Nanobody substitutions against a Stenotrophomonas CDI immunity protein

The starting design is a 126-residue nanobody modelled against a mostly helical face of a CDI immunity protein domain-containing protein from Stenotrophomonas.

Target sequence, possibly one domain of the protein: MSDQLFGSWMDKRDSNWVVFAYFDWIYSSGMFIQMLECLSKRWGFGTDDVDCRFPDNNSFDVDDHFSGVEFSYGLMYDPDVVIVSDEEFGRYLDMACFKYIERTPGSAEYVRSMLSRNEPGNG

Starting nanobody: EVQLQASGGGLVQAGGSLRLSCAASGRTSSSRIMAWFRQAPGKEREFVTAILWSVGLTSYTDSVKGRFTISRDNAKNTVYLEMNSLKPEDTAVYYCATTAFRSGSSYLTDSGYDYWGQGTQVTVSS

The two are predicted to dock like this:
Amino acid sequence: MSDQLFGSWMDKRDSNWVVFAYFDWIYSSGMFIQMLECLSKRWGFGTDDVDCRFPDNNSFDVDDHFSGVEFSYGLMYDPDVVIVSDEEFGRYLDMACFKYIERTPGSAEYVRSMLSRNEPGNG
Amino acid sequence: EVQLQASGGGLVQAGGSLRLSCAASGRTSSSRIMAWFRQAPGKEREFVTAILWSVGLTSYTDSVKGRFTISRDNAKNTVYLEMNSLKPEDTAVYYCATTAFRSGSSYLTDSGYDYWGQGTQVTVSS
Repeated sequence: MSDQLFGSWMDKRDSNWVVFAYFDWIYSSGMFIQMLECLSKRWGFGTDDVDCRFPDNNSFDVDDHFSGVEFSYGLMYDPDVVIVSDEEFGRYLDMACFKYIERTPGSAEYVRSMLSRNEPGNG
Repeated sequence: EVQLQASGGGLVQAGGSLRLSCAASGRTSSSRIMAWFRQAPGKEREFVTAILWSVGLTSYTDSVKGRFTISRDNAKNTVYLEMNSLKPEDTAVYYCATTAFRSGSSYLTDSGYDYWGQGTQVTVSS
């Protein structure tokens, strides 16, 4: 029905709206599974307009030296950026996957397998 | 080692309302999803609604959208199902269930759930 997972309920007064906008863009672009395969391994994933990236404190690029997970929206026009904690990132990814499975029930086992593959103690 | 206690069922006239409760106890910290399923006589148990505990995000089967509302009370480790505009087709035993969201099966099917409460009967008369 809708081509957005979260849609217009986003509250732009909350800086975390960038996270929801990222997932909505990825979903509407047909790239949700590709994004999930990357993010589950803590590999960044983005397009011309949105990005999600992880820190690399061993990188020569000082812009990679941060804590948490960075989301960006509107990359061509002074992007809005938010950094969330690793715990918040996990919750946001769970939210996105919860909505994705609702829309695409046949994907459920694959989606949940991606969420659990690198987590210790997850059965 | 999660125990679930469902309650609140009963007999109600069509068009009426009912509120079910499901209290969780034990090791509830790993319970990421709470759900209601129902089973009518002679039918398979079917998904009704679920809530992603940490943030309150919900999902509903189409036949109950706009009529049923799942909610949570974090302090009591309890979920509620408010059922309005009840129809005879809603007659069933209602079960609550819980799982960790990242375990193997879909939250939309009963095989996706680790712990189940005892059912509570809802009967809607015409």

Numbering is sequential along each chain rather than by an antibody scheme. All structures and effects on binding are computed, not measured.

The binder's CDR1 and CDR2 loops gather around the target's Met95 and Phe98. CDR3 covers target Phe98 and Ile101, hydrogen-bonds to Arg112 and forms salt bridges with Asp94 and Glu119. Each trial makes two substitutions in the baseline, the best design so far, so neither can take sole credit or blame.

Trial 1. The binder gets lysine in place of Ser59 and serine in place of Tyr107. Both original residues touch target Phe98, with Ser59 also hydrogen-bonding to Glu102, and Tyr107 to the Phe98 backbone. Predicted binding strength is far lower than the baseline's. No reliable pose emerges. Lysine could in principle pair with the glutamate, but it may not fit, and serine cannot replace an aromatic ring.

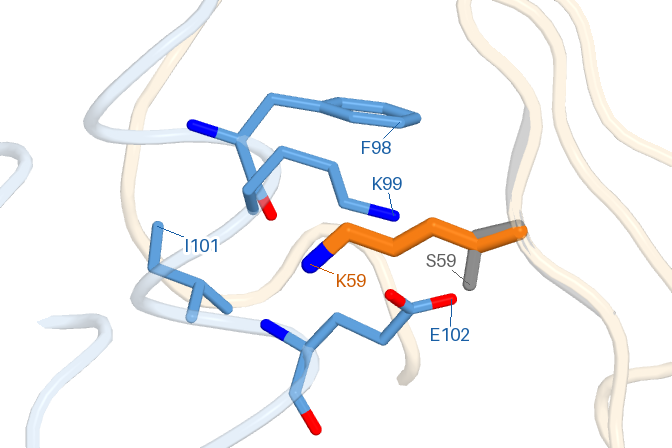
Lysine in place of Ser59, overlaid on the baseline pose near target Phe98 and Glu102, with the old side chain gray, the new one orange and target residues blue. Throughout, dashed lines are the polar contacts of just the one model drawn; a bond that most other predictions lack is treated as absent in the text.

Trial 2. Leucine goes in place of Val55, which rests against target Met95, and alanine in place of Ser59, the partner of target Glu102. In the prediction, this variant greatly underperforms the baseline and finds no convincing placement. Alanine removes a hydroxyl and leucine adds bulk, either of which could unsettle CDR2.

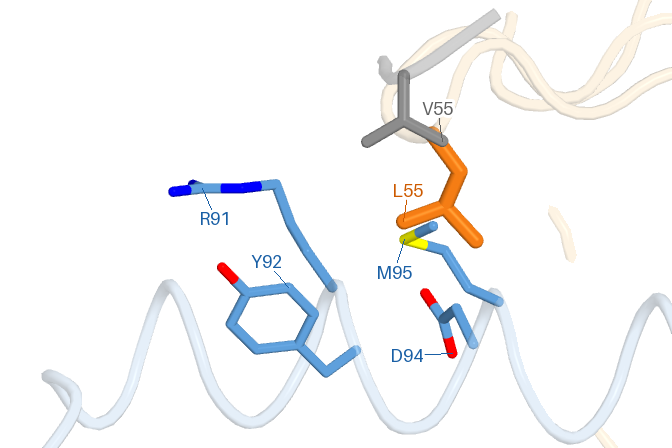
Leucine in place of Val55, overlaid on the baseline pose near target Arg91, Asp94 and Met95.

Trial 3. This variant has phenylalanine in place of Val55, beside target Met95, and glutamate in place of Gly104, which grazes target Glu109 and Arg112. With these substitutions, binding is expected to be much poorer. The pose is uncertain. Space beside Met95 may be limited, and the new negative charge could be repelled by Glu109.

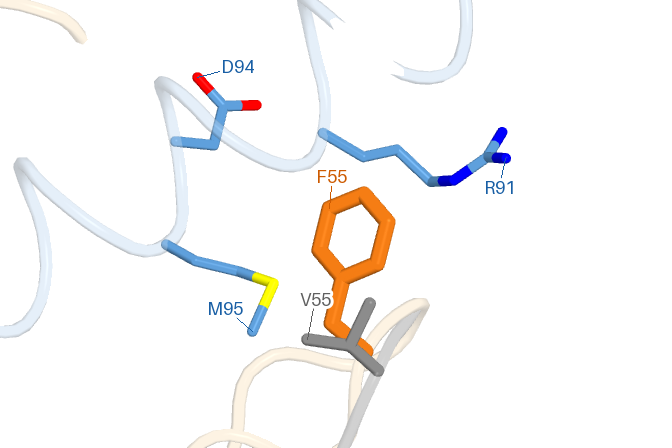
Phenylalanine in place of Val55, overlaid on the baseline pose near target Arg91, Asp94 and Met95.

Trial 4. CDR3 takes aspartate in place of Ser103, which hydrogen-bonds to target Arg112, and histidine in place of Ser106, which brushes target Ile101, Ala108 and Arg112. The pair is predicted to be strongly affinity-reducing, and no dependable complex results. Aspartate looks like a natural partner for arginine, but the loop may accommodate the new side chains poorly.

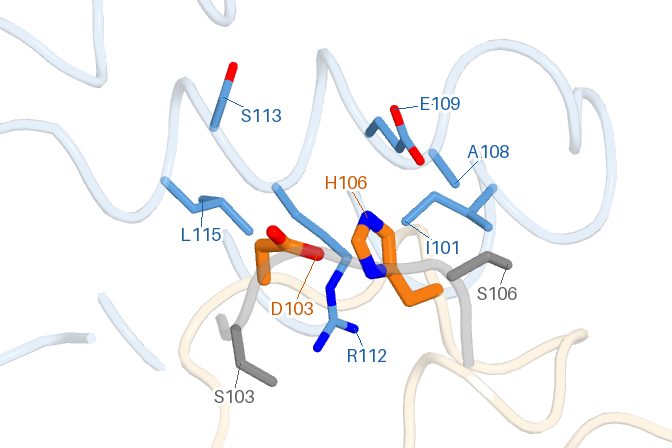
Aspartate in place of Ser103 and histidine in place of Ser106, overlaid on the baseline pose near target Ala108, Glu109 and Arg112.

Trial 5. The binder receives methionine in place of Ile33 and phenylalanine in place of Tyr107, two residues that lie against target Phe98. Against the target, the variant is predicted to perform far worse than the baseline. Its placement is unresolved. Phenylalanine lacks the hydroxyl that probably bonds to the Phe98 backbone, and flexible methionine may give less support than isoleucine.

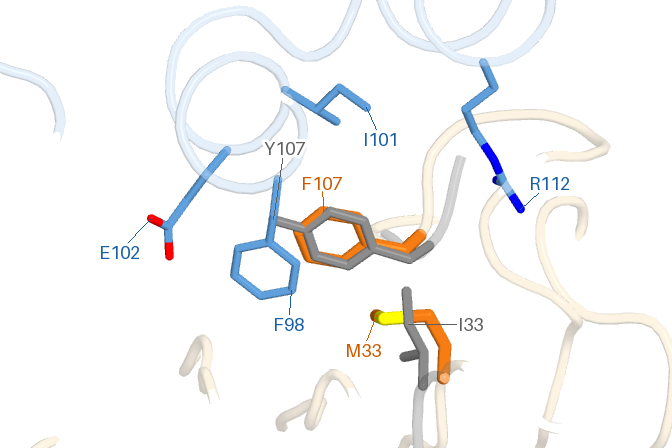
Phenylalanine in place of Tyr107 and methionine in place of Ile33, near target Phe98, Ile101 and Glu102.

Trial 6. Tryptophan goes in place of Phe101, which sits among target Asp94, Cys97, Phe98, Ile101 and Leu115, and aspartate in place of the lightly engaged Ser106. Predicted binding strength seems level with the baseline, which is retained. The tryptophan lies against target Ser116 and Glu119 instead, and the aspartate touches Ala108. Binder Ser103 gains a hydrogen bond to target Asp94, while binder Arg102 loses its salt bridge to Glu119. Gains and losses may cancel, suggesting that CDR3 can rearrange.

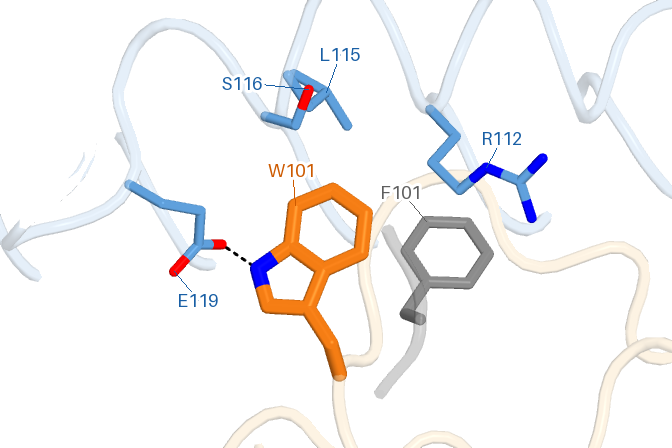
Tryptophan in place of Phe101, with the old binder overlaid on the new pose, near target Leu115, Ser116 and Glu119.

Trial 7. This variant carries leucine in place of Ile33, next to target Phe98, and arginine in place of Leu108, which covers target Ile101 and Pro105. Its modelled binding falls far short of the baseline's, with no trustworthy pose. A charge probably suits that nonpolar patch badly, although the altered branching at position 33 could also matter.

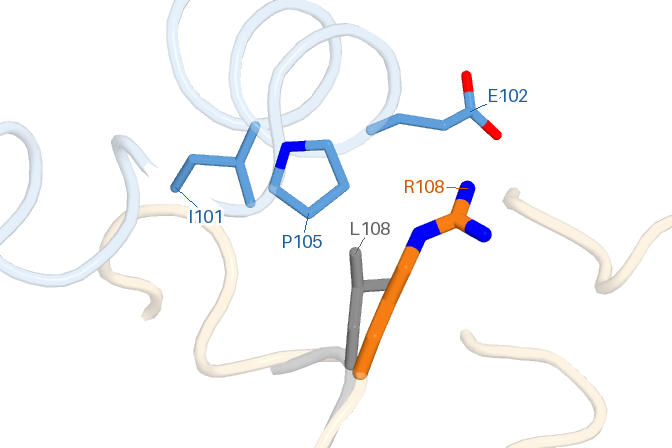
Arginine in place of Leu108, overlaid on the baseline pose near target Ile101, Glu102 and Pro105.

Trial 8. The substitutions are glycine in place of Ser59, which touches target Phe98 and Glu102, and isoleucine in place of Arg102, which forms salt bridges with target Asp94 and Glu119. If both are made, predicted binding is much poorer. The complex is poorly defined, plausibly because neither new residue can make its predecessor's polar side-chain contacts.

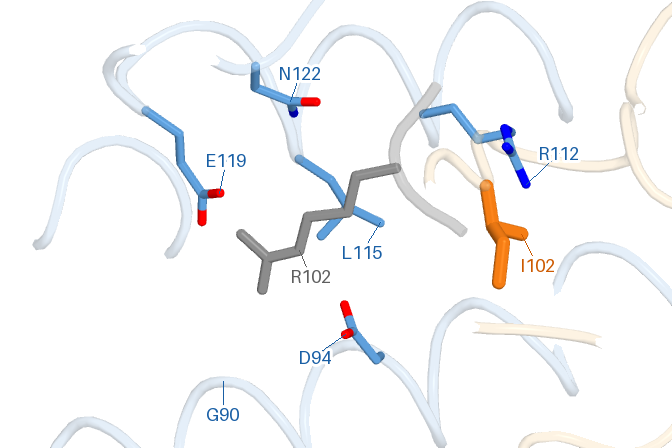
Isoleucine in place of Arg102, overlaid on the baseline pose near target Asp94, Leu115 and Glu119.

Trial 9. The binder takes tyrosine in place of Arg32, which has no consistent target contact, and methionine in place of Thr99, which only skims target Arg112. The pair is predicted to be affinity-enhancing and becomes the baseline. Tyr32 lies against target Arg112 and hydrogen-bonds to it, while Met99 makes no lasting contact. The backbones of binder Thr58 and Tyr60 gain hydrogen bonds to target Lys99 and Glu102, respectively. These additions may outweigh binder Phe101 losing target Asp94, Cys97 and Phe98, and binder Arg102 approaching the like-charged Arg112.

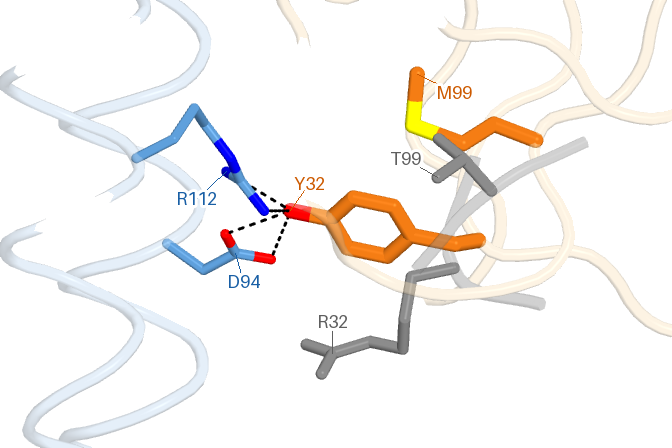
Tyrosine in place of Arg32 and methionine in place of Thr99, near target Asp94 and Arg112.

Trial 10. CDR2 gets serine in place of Thr58, whose backbone bonds to target Lys99, and asparagine in place of Ser59, which bonds to target Glu102. The variant is expected to perform far worse than the baseline. Asn59 still touches target Phe98 and Glu102, but the hydrogen bonds from binder positions 58, 59 and 60 all disappear. That loss probably outweighs gains elsewhere, including a bond from binder Ser31 to target Asp94.

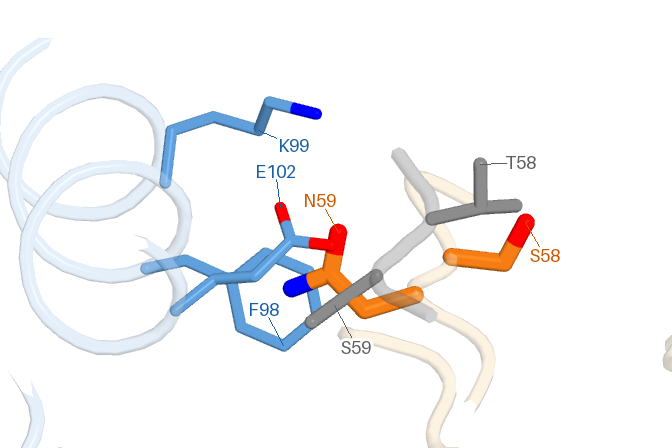
Asparagine in place of Ser59 and serine in place of Thr58, near target Phe98, Lys99 and Glu102.

Trial 11. Methionine goes in place of Leu52, which touches target Met95 and Phe98, and asparagine in place of Ala100, now without a regular target contact. Predicted binding strength is higher than the baseline's, and both substitutions carry forward. Met52 keeps those contacts and reaches target Asp94, while Asn100 stays unengaged. Binder Val55 picks up target Arg91, binder Phe101 regains Asp94 and Cys97, and the two arginines separate, though binder Ser103 loses a backbone bond to Arg112. A flexible nonpolar chain may follow this surface more closely.

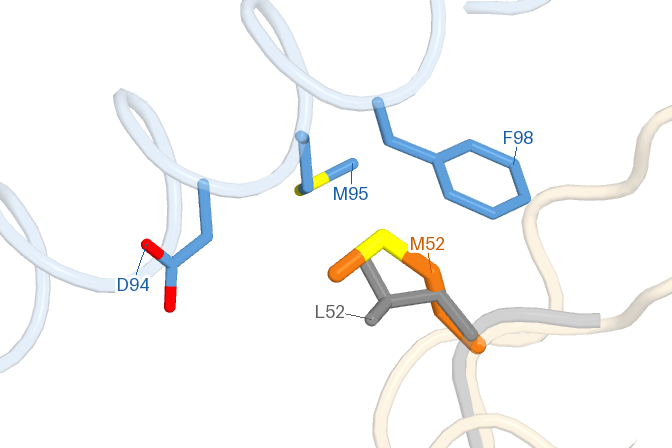
Methionine in place of Leu52, near target Asp94, Met95 and Phe98.

Trial 12. The binder has phenylalanine in place of Leu57, by now nestled among target Phe6, Trp9, Met95, Phe98 and Lys99, and leucine in place of Ser59, beside target Phe98 and Glu102. Computed binding greatly underperforms the baseline, and no pose is well supported. Two larger side chains may crowd a closely fitted stretch of CDR2.

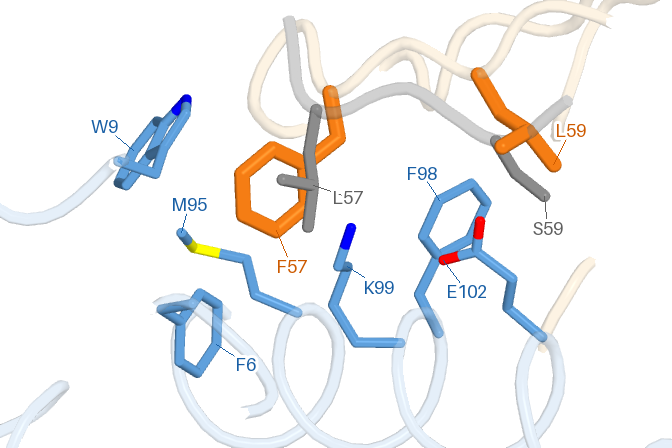
Phenylalanine in place of Leu57 and leucine in place of Ser59, near target Phe6, Trp9, Phe98 and Glu102.

Trial 13. Tryptophan goes in place of Met52, which lies across target Asp94, Met95 and Phe98, and glutamate in place of Thr58, whose backbone bonds to target Lys99. With this pair, binding is expected to be much poorer. There is no reliable placement. The rigid ring may not fit where methionine does, and any attraction between glutamate and Lys99 apparently fails to compensate.

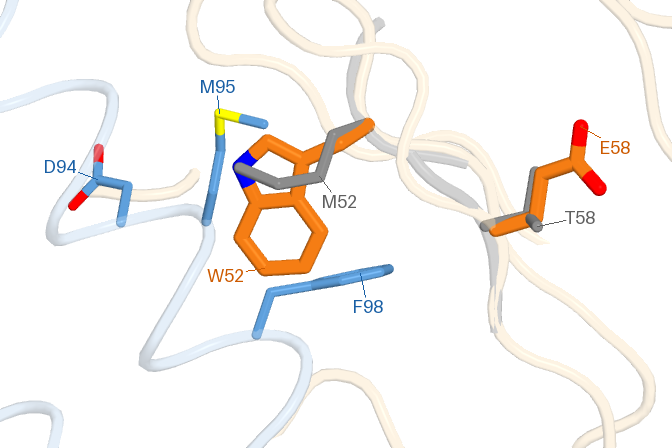
Tryptophan in place of Met52, overlaid on the baseline pose near target Asp94, Met95 and Phe98.

Trial 14. CDR3 takes leucine in place of Phe101, which touches target Asp94, Cys97, Phe98, Ile101 and Leu115, and isoleucine in place of Gly104, whose backbone now bonds to target Arg112. The prediction marks the pair as affinity-enhancing, and it becomes the baseline. Leu101 has no persistent contact, but Ile104 settles against target Asp94 and Phe98, apparently taking over part of the phenylalanine's role. Binder Tyr32 gains a hydrogen bond to Asp94, and framework Lys65 meets target Glu102, albeit near the like-charged Arg103. Binder Ser59 loses its hydrogen bond, so that bond seems dispensable here, and Met52 and Val55 each give up a contact.

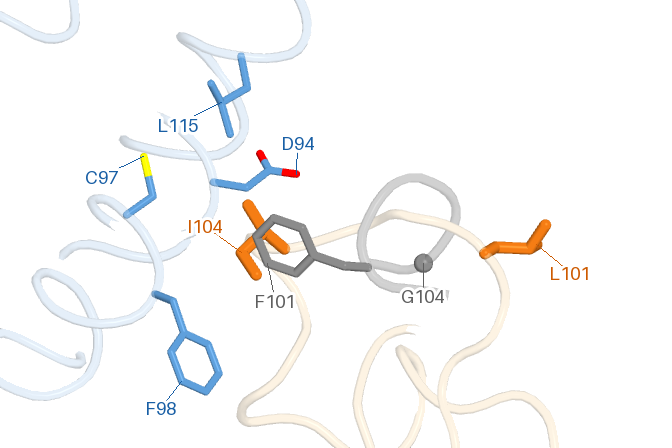
Leucine in place of Phe101 and isoleucine in place of Gly104, with the old binder overlaid on the new pose, near target Asp94, Cys97 and Phe98.

Trial 15. The substitutions are glutamate in place of Met52, against target Met95 and Phe98, and tyrosine in place of Ser105, against target Val111 and Arg112. The variant is predicted to perform far worse than the baseline and has no settled pose. Burying a charge on a nonpolar surface is probably costly, and tyrosine may be too large for the serine's space.

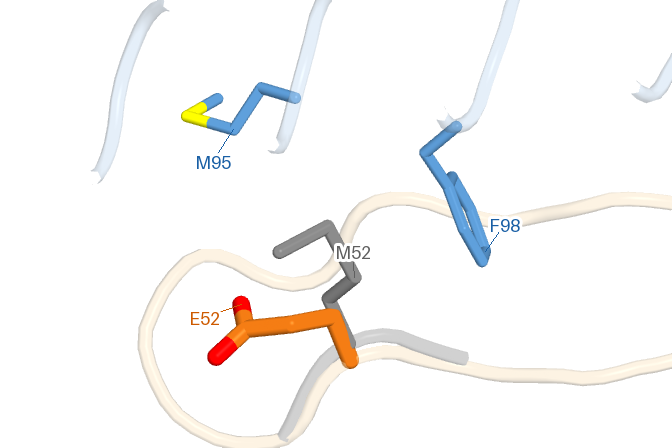
Glutamate in place of Met52, overlaid on the baseline pose near target Met95 and Phe98.

Trial 16. The binder gets proline in place of Ile104, which touches target Asp94 and Phe98, and tryptophan in place of Leu108, over target Ile101 and Pro105. Computed binding strength is far below the baseline's, with the pose left uncertain. Proline restricts the backbone and could distort CDR3, while tryptophan may overfill the leucine's site.

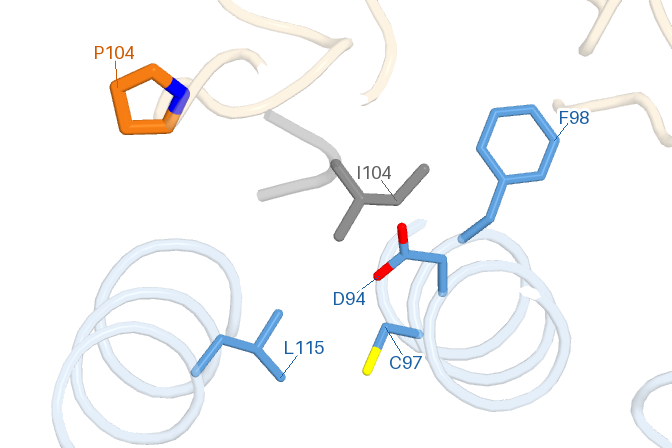
Proline in place of Ile104, overlaid on the baseline pose near target Asp94, Cys97 and Phe98.

Trial 17. Isoleucine goes in place of Leu57, in the pocket beside target Phe6 and Trp9, and tryptophan in place of Tyr107, which covers target Phe98 and Ile101 and bonds to the backbone of Phe98 and Glu102. The variant's predicted binding greatly underperforms the baseline. No convincing complex emerges. Both substitutions keep the broad chemical class, so exact shape or the tyrosine hydroxyl probably matters.

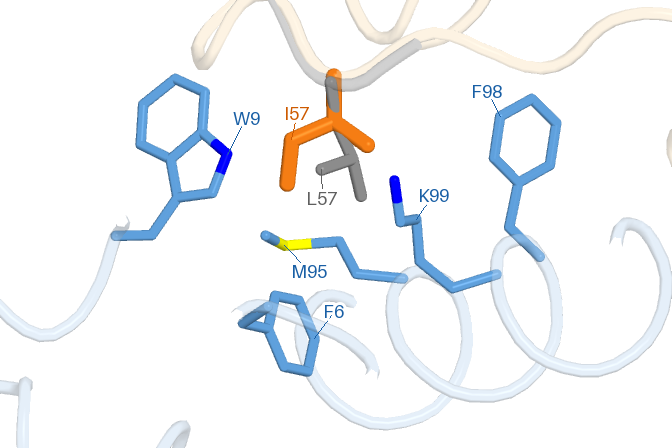
Isoleucine in place of Leu57, near target Phe6, Trp9, Met95 and Phe98.

Trial 18. The binder carries methionine in place of both Leu57 and Tyr107, which each touch target Phe98. If both substitutions are made, binding is expected to be much poorer. Met57 keeps all the leucine's partners. Met107 touches target Phe98 and Glu102 but loses Ile101 and the bonds to the target backbone. Binder Tyr32 and Tyr60 also lose hydrogen bonds, though Ser59 regains one. The weakened polar network is a plausible cause.

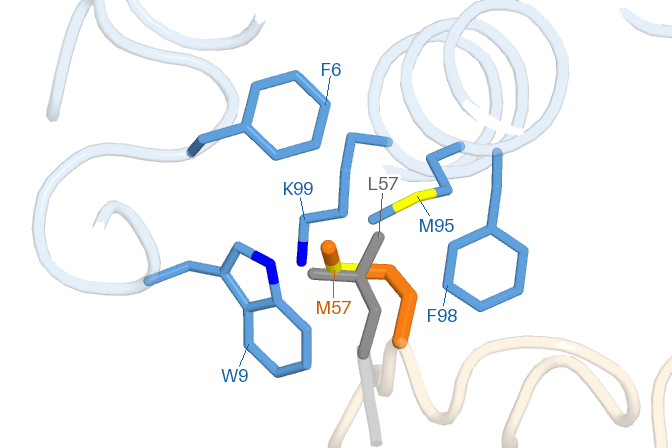
Methionine in place of Leu57, near target Phe6, Trp9, Met95 and Phe98.

The best design overall comes from trial 14 and carries Tyr32, Met52, Met99, Asn100, Leu101 and Ile104. It is predicted to bind far better than the start, with a confidently modelled interface.

Final nanobody: EVQLQASGGGLVQAGGSLRLSCAASGRTSSSYIMAWFRQAPGKEREFVTAIMWSVGLTSYTDSVKGRFTISRDNAKNTVYLEMNSLKPEDTAVYYCATMNLRSISSYLTDSGYDYWGQGTQVTVSS

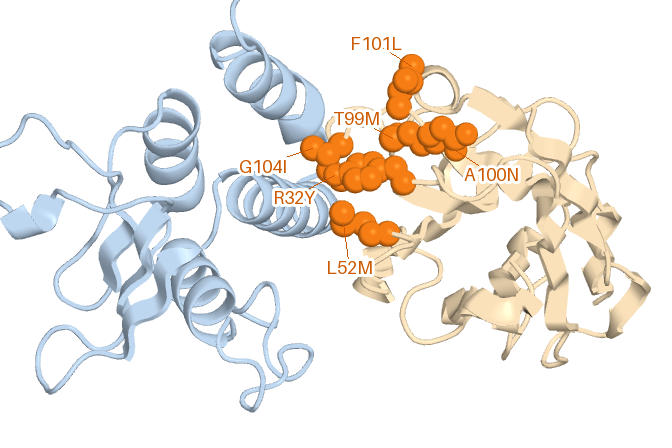
The whole final complex, with the target pale blue, the binder pale orange and side chains that differ from the start as orange spheres.

The predictions favor a binder that surrounds target Phe98 with closely fitted, mostly nonpolar side chains: Ile33, Ala50, Met52, Leu57, Ile104 and Tyr107. Binder Leu57 also reaches target Phe6 and Trp9, Val55 covers Met95, and Leu108 covers Ile101 and Pro105.

Polar contacts border this core. The favored design presents Tyr32 and Arg102 to target Asp94, bonds Tyr107 to the target backbone, and uses the backbones of Thr58 and Tyr60 to hold target Lys99 and Glu102. It keeps small serines at binder positions 59 and 105.

Although the paired substitutions leave individual causes uncertain, the predictions argue against charges or tryptophan at binder positions 52 and 108, extra bulk at 55, and proline or glutamate at 104. Every variant that replaces binder Ile33, Leu57, Thr58, Ser59 or Tyr107 fares much worse in the modelling, even with similar chemistry. The predicted gains instead come from pairs that include a residue with little or no side-chain contact, while leaving those positions intact.